Target, the Veg protein from Fretibacterium (possibly a single domain of it): MPRTLTSIKAEIFSYKGQLVRCRTSKGRNRTEETEGILLDVYPKLFTLYDESRASTVSFSYAEILTREVELEIVSRV

Starting nanobody: QVQLVESGGGLVQAGGSLRLSCAASGFTFSIKSMAWYRQAPGKEREWVAAIIPRINTTKYADSVKGRFTISRDNAKNTVYLQMNSLKPEDTAVYYCYVLSRGGYWGQGTQVTVSA

Structure prediction before any mutation:
């Protein structure tokens, strides 16, 4: 299935309530990882609850589409 | 060492109710988020519900919303899944899971819903 904003939003919605990991490219081979529970899916962004930092962070679907942010589900067996 | 032990499964008629329990040890229960998953024969394990104590939030899969309720008792280090209006489609092994790095699964409890 081709990657579109619509298909990305649908995939993200299917992960609601599950533990996911987002890796963000910061340039010069640096990456940051955020591991959190997918809370809510909004028209242009979704939110994760990062339990280790007790904070909620957001990511746009555009960042997923451009691969600036890569998302994977962590809770699979 | 993290330990999760599910109980409360069994055979029940469609329309009936069951309450599953997940007794937890080996971590700080009061702040850790937890979930229930289930796996029917021949299917992949699927998420059912999650509870996130630090922000007082619960989430449910669309297929169980309005019928199932996740809750917790910090004094007993136990997470519950109250399952009402059960359907044959709810037949599965139900697993408790710690929503953290590495993840920790229980051994599962069988729920069978007969027509």

The site spans the target's strand residues G17, Q18, L19, E35, I37, L39, D40, Y49 and A54, loop residues K16, E51 and V74 to V77, and helical F13. The nanobody meets it with its framework and all three CDR loops. Residues belong to the binder unless marked as the target's, and numbering runs sequentially along each chain, not by an antibody scheme.

All structures and binding outcomes here are computed predictions, not laboratory measurements. Each variant is built on and compared with the reference, the best design so far.

## Positions 32, 33 and 52

What does K32R+S33D+I52T do? The modelled interaction gets much weaker, and the variant finds no reliable pose. In the reference, K32 forms a salt bridge with target E51, S33 hydrogen-bonds to it, and I52 rests against target I37 and Y49. Aspartate may repel the glutamate, while threonine offers less hydrophobic surface.

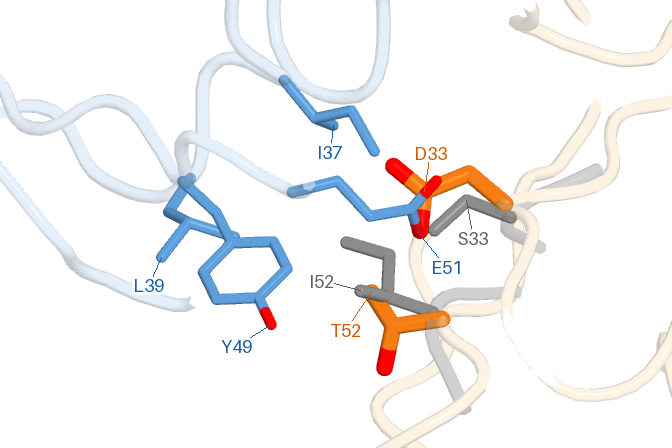
S33D and I52T, laid onto the earlier pose near target I37, Y49 and E51, with old side chains gray, new ones orange and target residues blue. In every panel, a dashed line is a polar contact in that particular model; the text counts only contacts that most of the models share.

## Positions 33, 97 and 99

How does S33G+Y97F+L99Y fare? It is expected to be a stronger binder and becomes the reference. G33 keeps the backbone hydrogen bond to target E51, and F97 lies against target S75 as tyrosine did. L99 leaned on target I37, whereas Y99 also covers target G17 and L19 and hydrogen-bonds to the G17 backbone. That wider reach is a plausible source of the gain, though it is not tested alone.

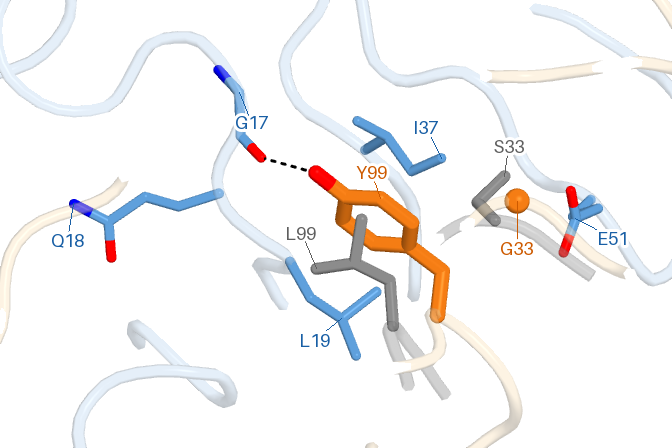
L99Y and S33G near target G17, L19, I37 and E51.

## Positions 99, 100 and 102

What follows from Y99Q+S100V+G102I? This variant falls far behind in the prediction, with no dependable placement. Glutamine probably cannot replace the ring over target L19 and I37. S100 and G102 only graze the target, but branched side chains could constrain CDR3.

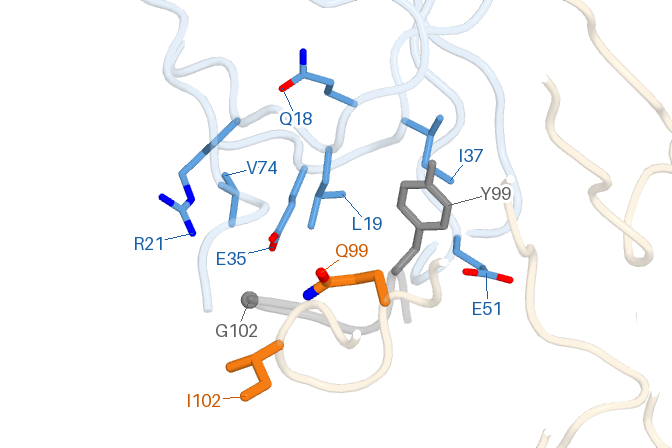
Y99Q and G102I near target L19, E35, I37 and V74.

## Positions 31, 54 and 101

Where does I31Y+R54K+R101H land? It comes out ahead in the prediction and is carried forward as the reference. Y31 brushes target E51, where isoleucine had no stable contact. K54 keeps arginine's light touch on target Y49 and A54 and adds E51, while H101 loses a faint contact with target E35. Such marginal contacts do not explain the gain.

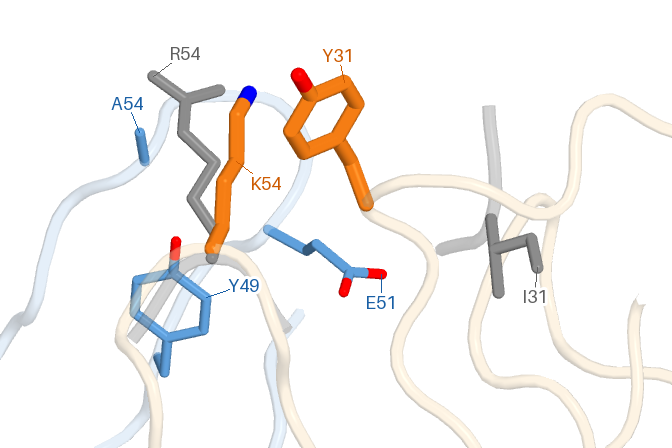
R54K and I31Y near target Y49, E51 and A54.

## Positions 32, 33 and 99

What happens with K32I+G33N+Y99F? The set is predicted to be strongly deleterious, and its pose is uncertain. Phenylalanine lacks the hydroxyl that can bond to the target G17 backbone. Asparagine may crowd the approach to target E51, and isoleucine removes a positive charge beside it.

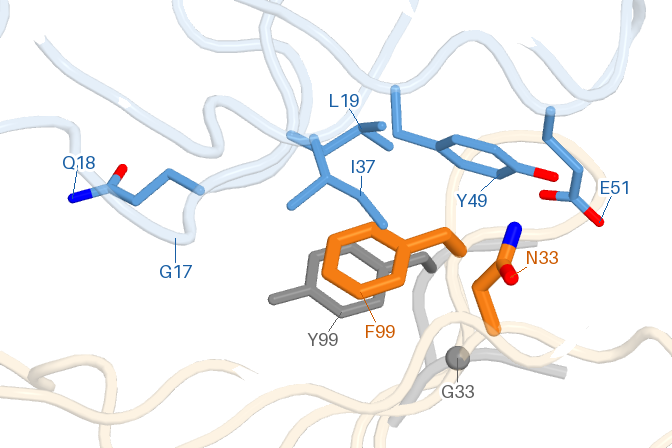
Y99F and G33N near target G17, L19, I37 and E51.

## Positions 32, 33 and 54

How does K32N+G33K+K54H compare? It is expected to be a far weaker binder and cannot be placed with confidence. All three original residues touch target E51, K32 and K54 only lightly. A lysine at 33 looks complementary in charge, but may be too long for a spot where the backbone makes the bond.

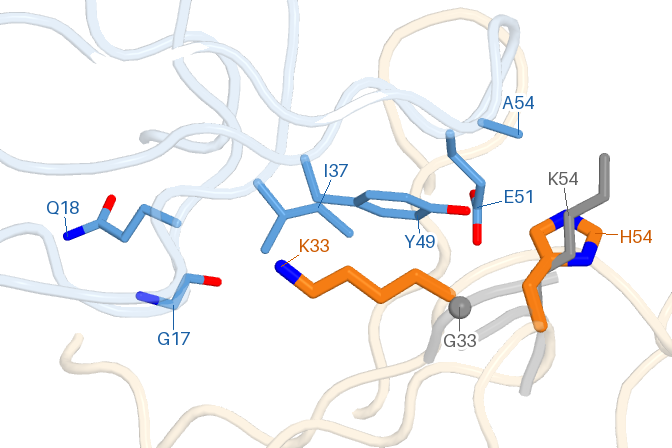
G33K and K54H, laid onto the earlier pose near target Y49, E51 and A54.

## Positions 33, 99 and 102

What comes of G33S+Y99I+G102Y? The modelled interaction weakens sharply, and the pose shifts. I99 still covers target L19 and I37 but loses the bond to target G17. S33 hydrogen-bonds to target E51 in place of glycine's backbone bond, and Y102 only skims target R76.

Elsewhere, Y37 stops packing against target Q18, H101 bonds to target E35, K59 meets target L39, and K65 leaves the like-charged target K16. The gains evidently do not offset the losses.

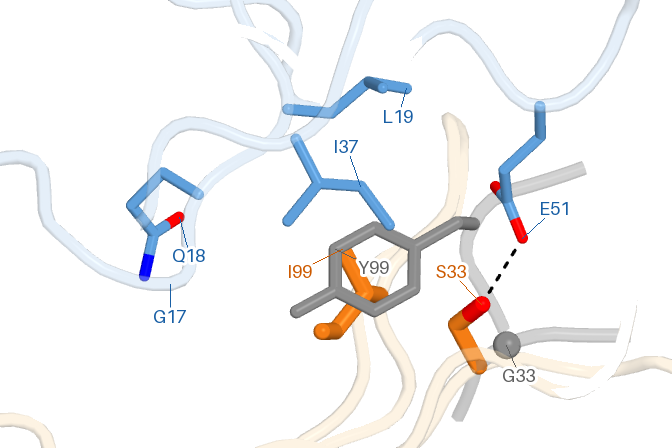
Y99I and G33S near target G17, L19, I37 and E51.

## Positions 31, 32 and 99

What is the effect of Y31K+K32Y+Y99L? It is predicted to be very harmful, leaving no settled pose. Returning to leucine gives up the tyrosine that reaches target G17. The starting design docks with leucine, however, so the swap beside target E51 may also matter.

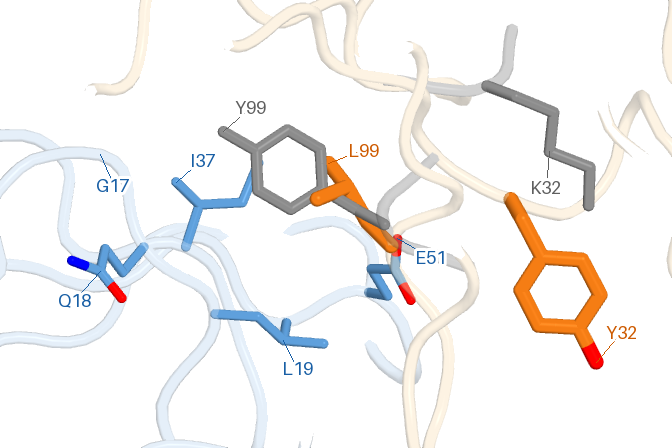
Y99L and K32Y near target G17, L19, I37 and E51.

## Positions 31, 32 and 55

How does Y31L+K32G+I55S perform? It comes out behind in the prediction. L31 loses the light touch on target E51, while G32 retains one. S55 gives up isoleucine's packing against target Y49, and I52 loses contact with target I37 and L39. This suggests that the two isoleucines work as one hydrophobic unit.

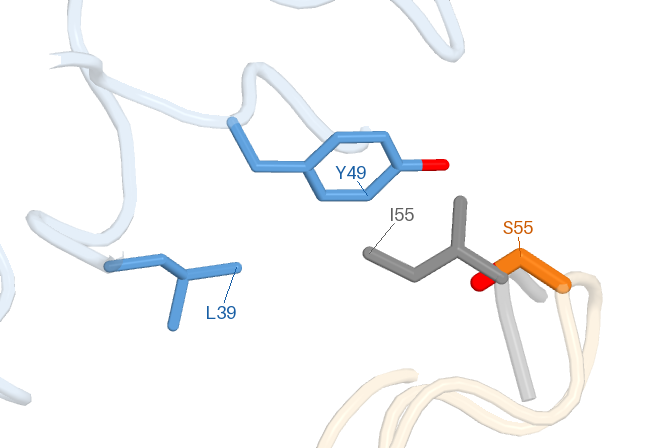
I55S near target L39 and Y49.

## Positions 97, 99 and 102

What does F97V+Y99S+G102I bring? A much weaker binder is expected, and no trustworthy pose emerges. The rings that lie against target S75, L19 and I37 give way to small side chains, probably leaving gaps. Serine has a hydroxyl but little of tyrosine's reach.

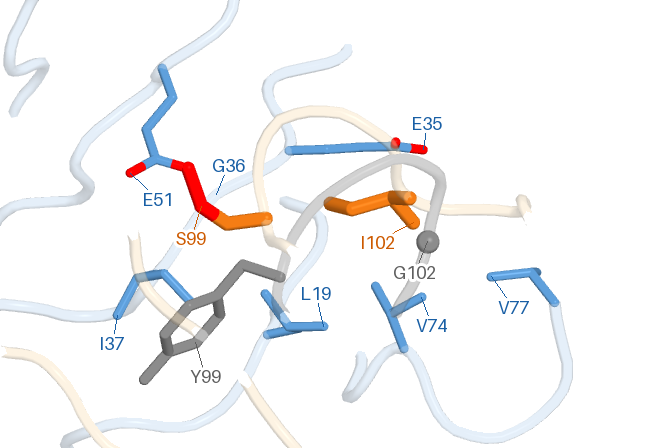
Y99S and G102I near target L19, E35, I37 and V74.

## Positions 33, 55 and 102

How does the model treat G33E+I55L+G102K? The combination is predicted to be highly deleterious, with docking unresolved. E33 would put bulk and a like charge beside target E51, a likelier problem than the modest reshaping against target Y49. K102 also replaces a flexible glycine.

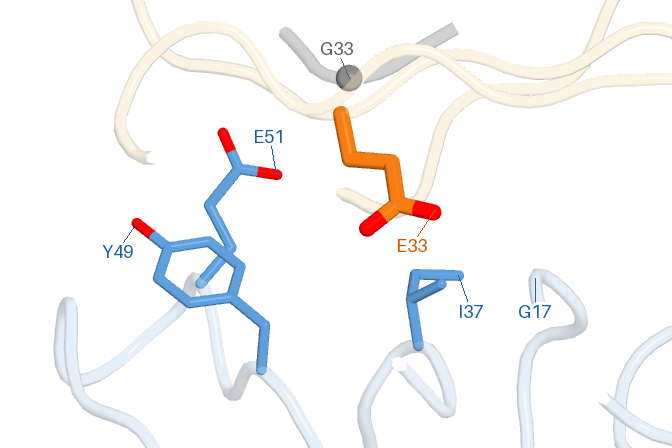
G33E near target I37, Y49 and E51.

## Positions 31, 99 and 100

What about Y31E+Y99N+S100N? It trails far behind in the prediction and lacks a credible pose. Short, polar asparagine seems a poor partner for target L19 and I37, which Y99 covers. Y31 and S100 both skim target E51, where a new glutamate may be unwelcome.

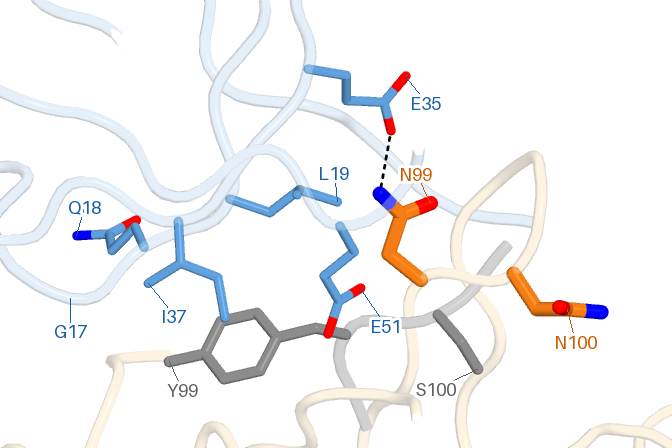
Y99N and S100N near target G17, L19, I37 and E51.

## Positions 31, 100 and 102

What results from Y31F+S100I+G102D? The modelled interaction becomes far weaker, with no clear binding orientation. All three original residues make only glancing contacts, which explain little. G102 lies near target L19, E35 and V74, so aspartate might meet repulsion or distort the loop.

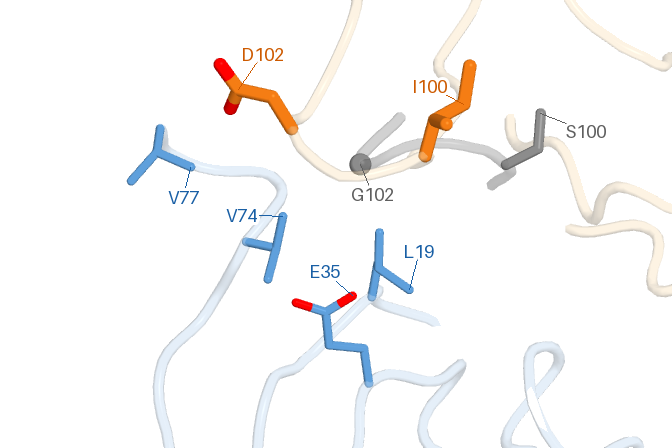
G102D and S100I near target L19, E35 and V74.

## Positions 99, 100 and 102

Where does Y99S+S100G+G102A stand? It is predicted to be severely harmful, and the placement is unreliable. The changes at 100 and 102 are small and affect fringe contacts. Losing the ring across target G17, L19 and I37 is the more obvious suspect.

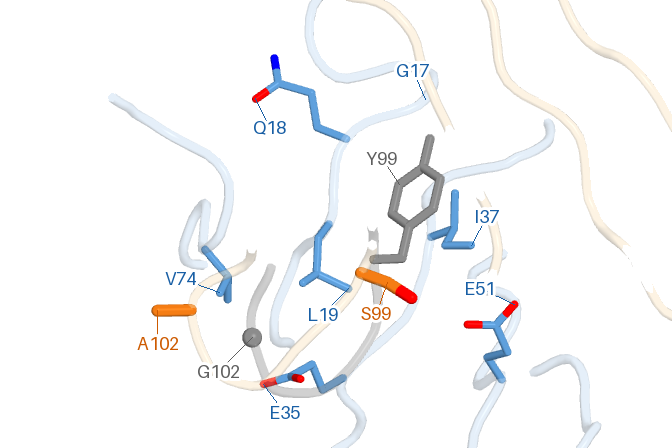
Y99S and G102A, laid onto the earlier pose near target G17, L19, I37 and V74.

## Positions 31, 99 and 103

What does Y31E+Y99F+G103R yield? This is expected to be a much weaker binder. F99 stays against target L19 and I37 but loses the bond to target G17, E31 still brushes target E51, and I52 loses target L39.

G103 hardly reached target L19. R103 presses against target L19 and V74 and forms a salt bridge with target E35, but also sits near the positive target R21. Added contacts need not improve a prediction.

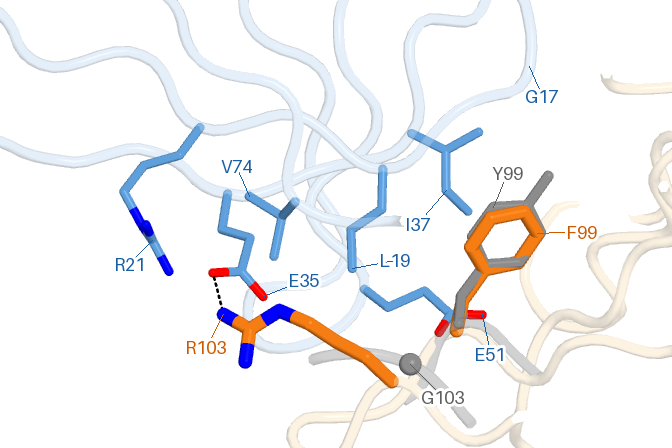
Y99F and G103R near target G17, L19, R21, E35 and V74.

## Positions 55, 59 and 97

How does I55L+K59S+F97W turn out? The prediction puts it far behind, without a convincing pose. Serine cannot keep K59's salt bridge with target D40. Tryptophan may be too large against target S75, and leucine changes the shape offered to target Y49.

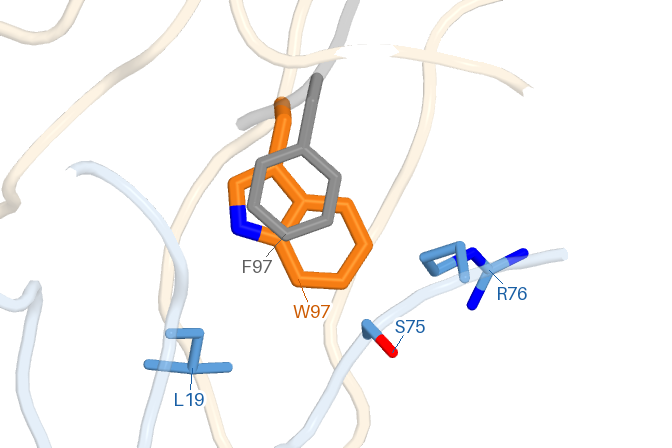
F97W near target L19, S75 and R76.

## Positions 52, 97 and 99

What changes with I52F+F97H+Y99W? The modelled interaction gets considerably weaker, and the binder's position is in doubt. Larger rings at 52 and 99 may crowd target I37, which both original residues touch. Tryptophan also lacks tyrosine's hydroxyl, and histidine puts a smaller, more polar ring by target S75.

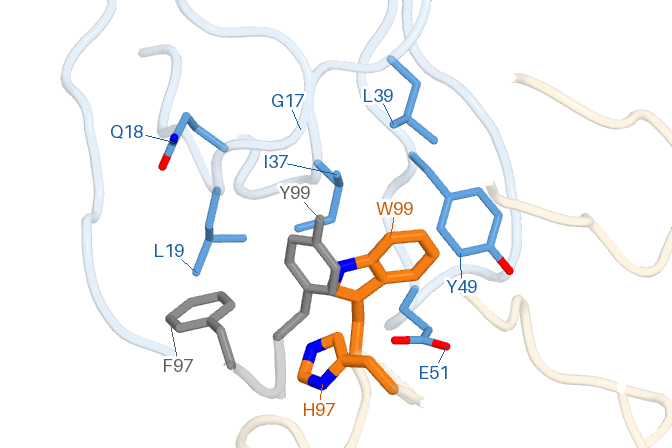
Y99W and F97H near target G17, L19 and I37.

## Positions 99, 100 and 103

What is the outcome of Y99S+S100E+G103E? It is predicted to be heavily deleterious, with no firm pose. Besides removing the ring over target L19 and I37, it adds acids to a loop near target E35 and E51, which probably invites repulsion.

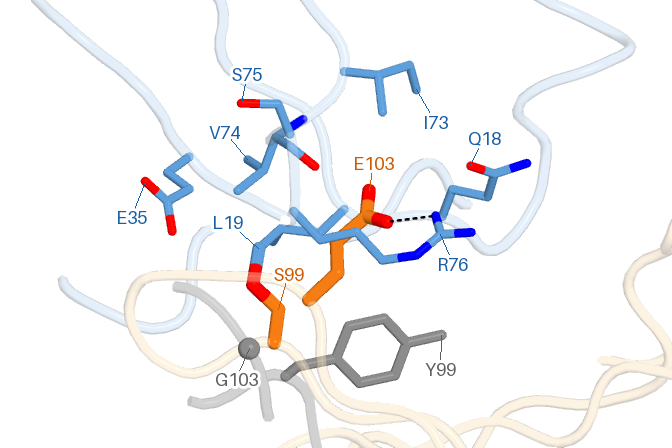
Y99S and G103E near target L19, E35 and V74.

## Positions 55, 99 and 103

How does I55W+Y99Q+G103R do? A far weaker binder is expected, and the model cannot place it reliably. Tryptophan may overfill the space by target Y49, while glutamine offers less to target L19 and I37. Whether R103 reaches target E35 here is unknown.

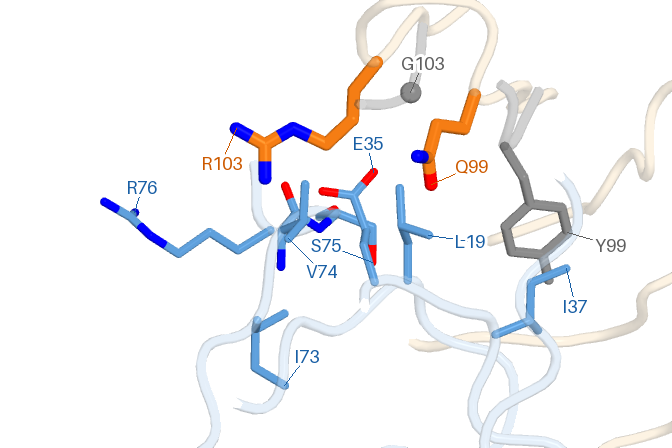
Y99Q and G103R, laid onto the earlier pose near target L19, E35, I37 and V74.

## What this target wants

The best design combines S33G+Y97F+L99Y with I31Y+R54K+R101H. It comes out far ahead of the start in the prediction, with moderate confidence in its interface.

Its sequence: QVQLVESGGGLVQAGGSLRLSCAASGFTFSYKGMAWYRQAPGKEREWVAAIIPKINTTKYADSVKGRFTISRDNAKNTVYLQMNSLKPEDTAVYYCFVYSHGGYWGQGTQVTVSA

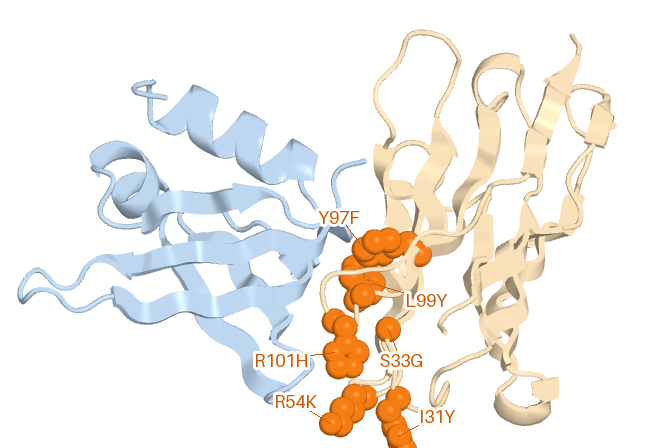
The final complex, with the target pale blue, the binder pale orange and side chains that differ from the start as orange spheres.

Because substitutions always come in groups, preferences at single positions are inferences. The predictions favor tyrosine at 99, covering target L19 and I37 while bonding to the target G17 backbone. They favor glycine at 33 beside target E51, isoleucines at 52 and 55 against the target's I37, L39 and Y49 patch, phenylalanine at 97 by target S75, and lysine at 59 opposite target D40.

The framework contributes too, though it is never varied: Y37 meets target Q18 and S75, R45 target V77, W47 target K16 and G17, and W105 target S75.

The predictions argue against replacing Y99, putting bulk or charge at 33, resizing the CDR2 isoleucines, or adding acids near target E35 and E51. They also favor keeping S100, G102 and G103, whose contacts are slight but whose small size may let CDR3 hold Y99 in place.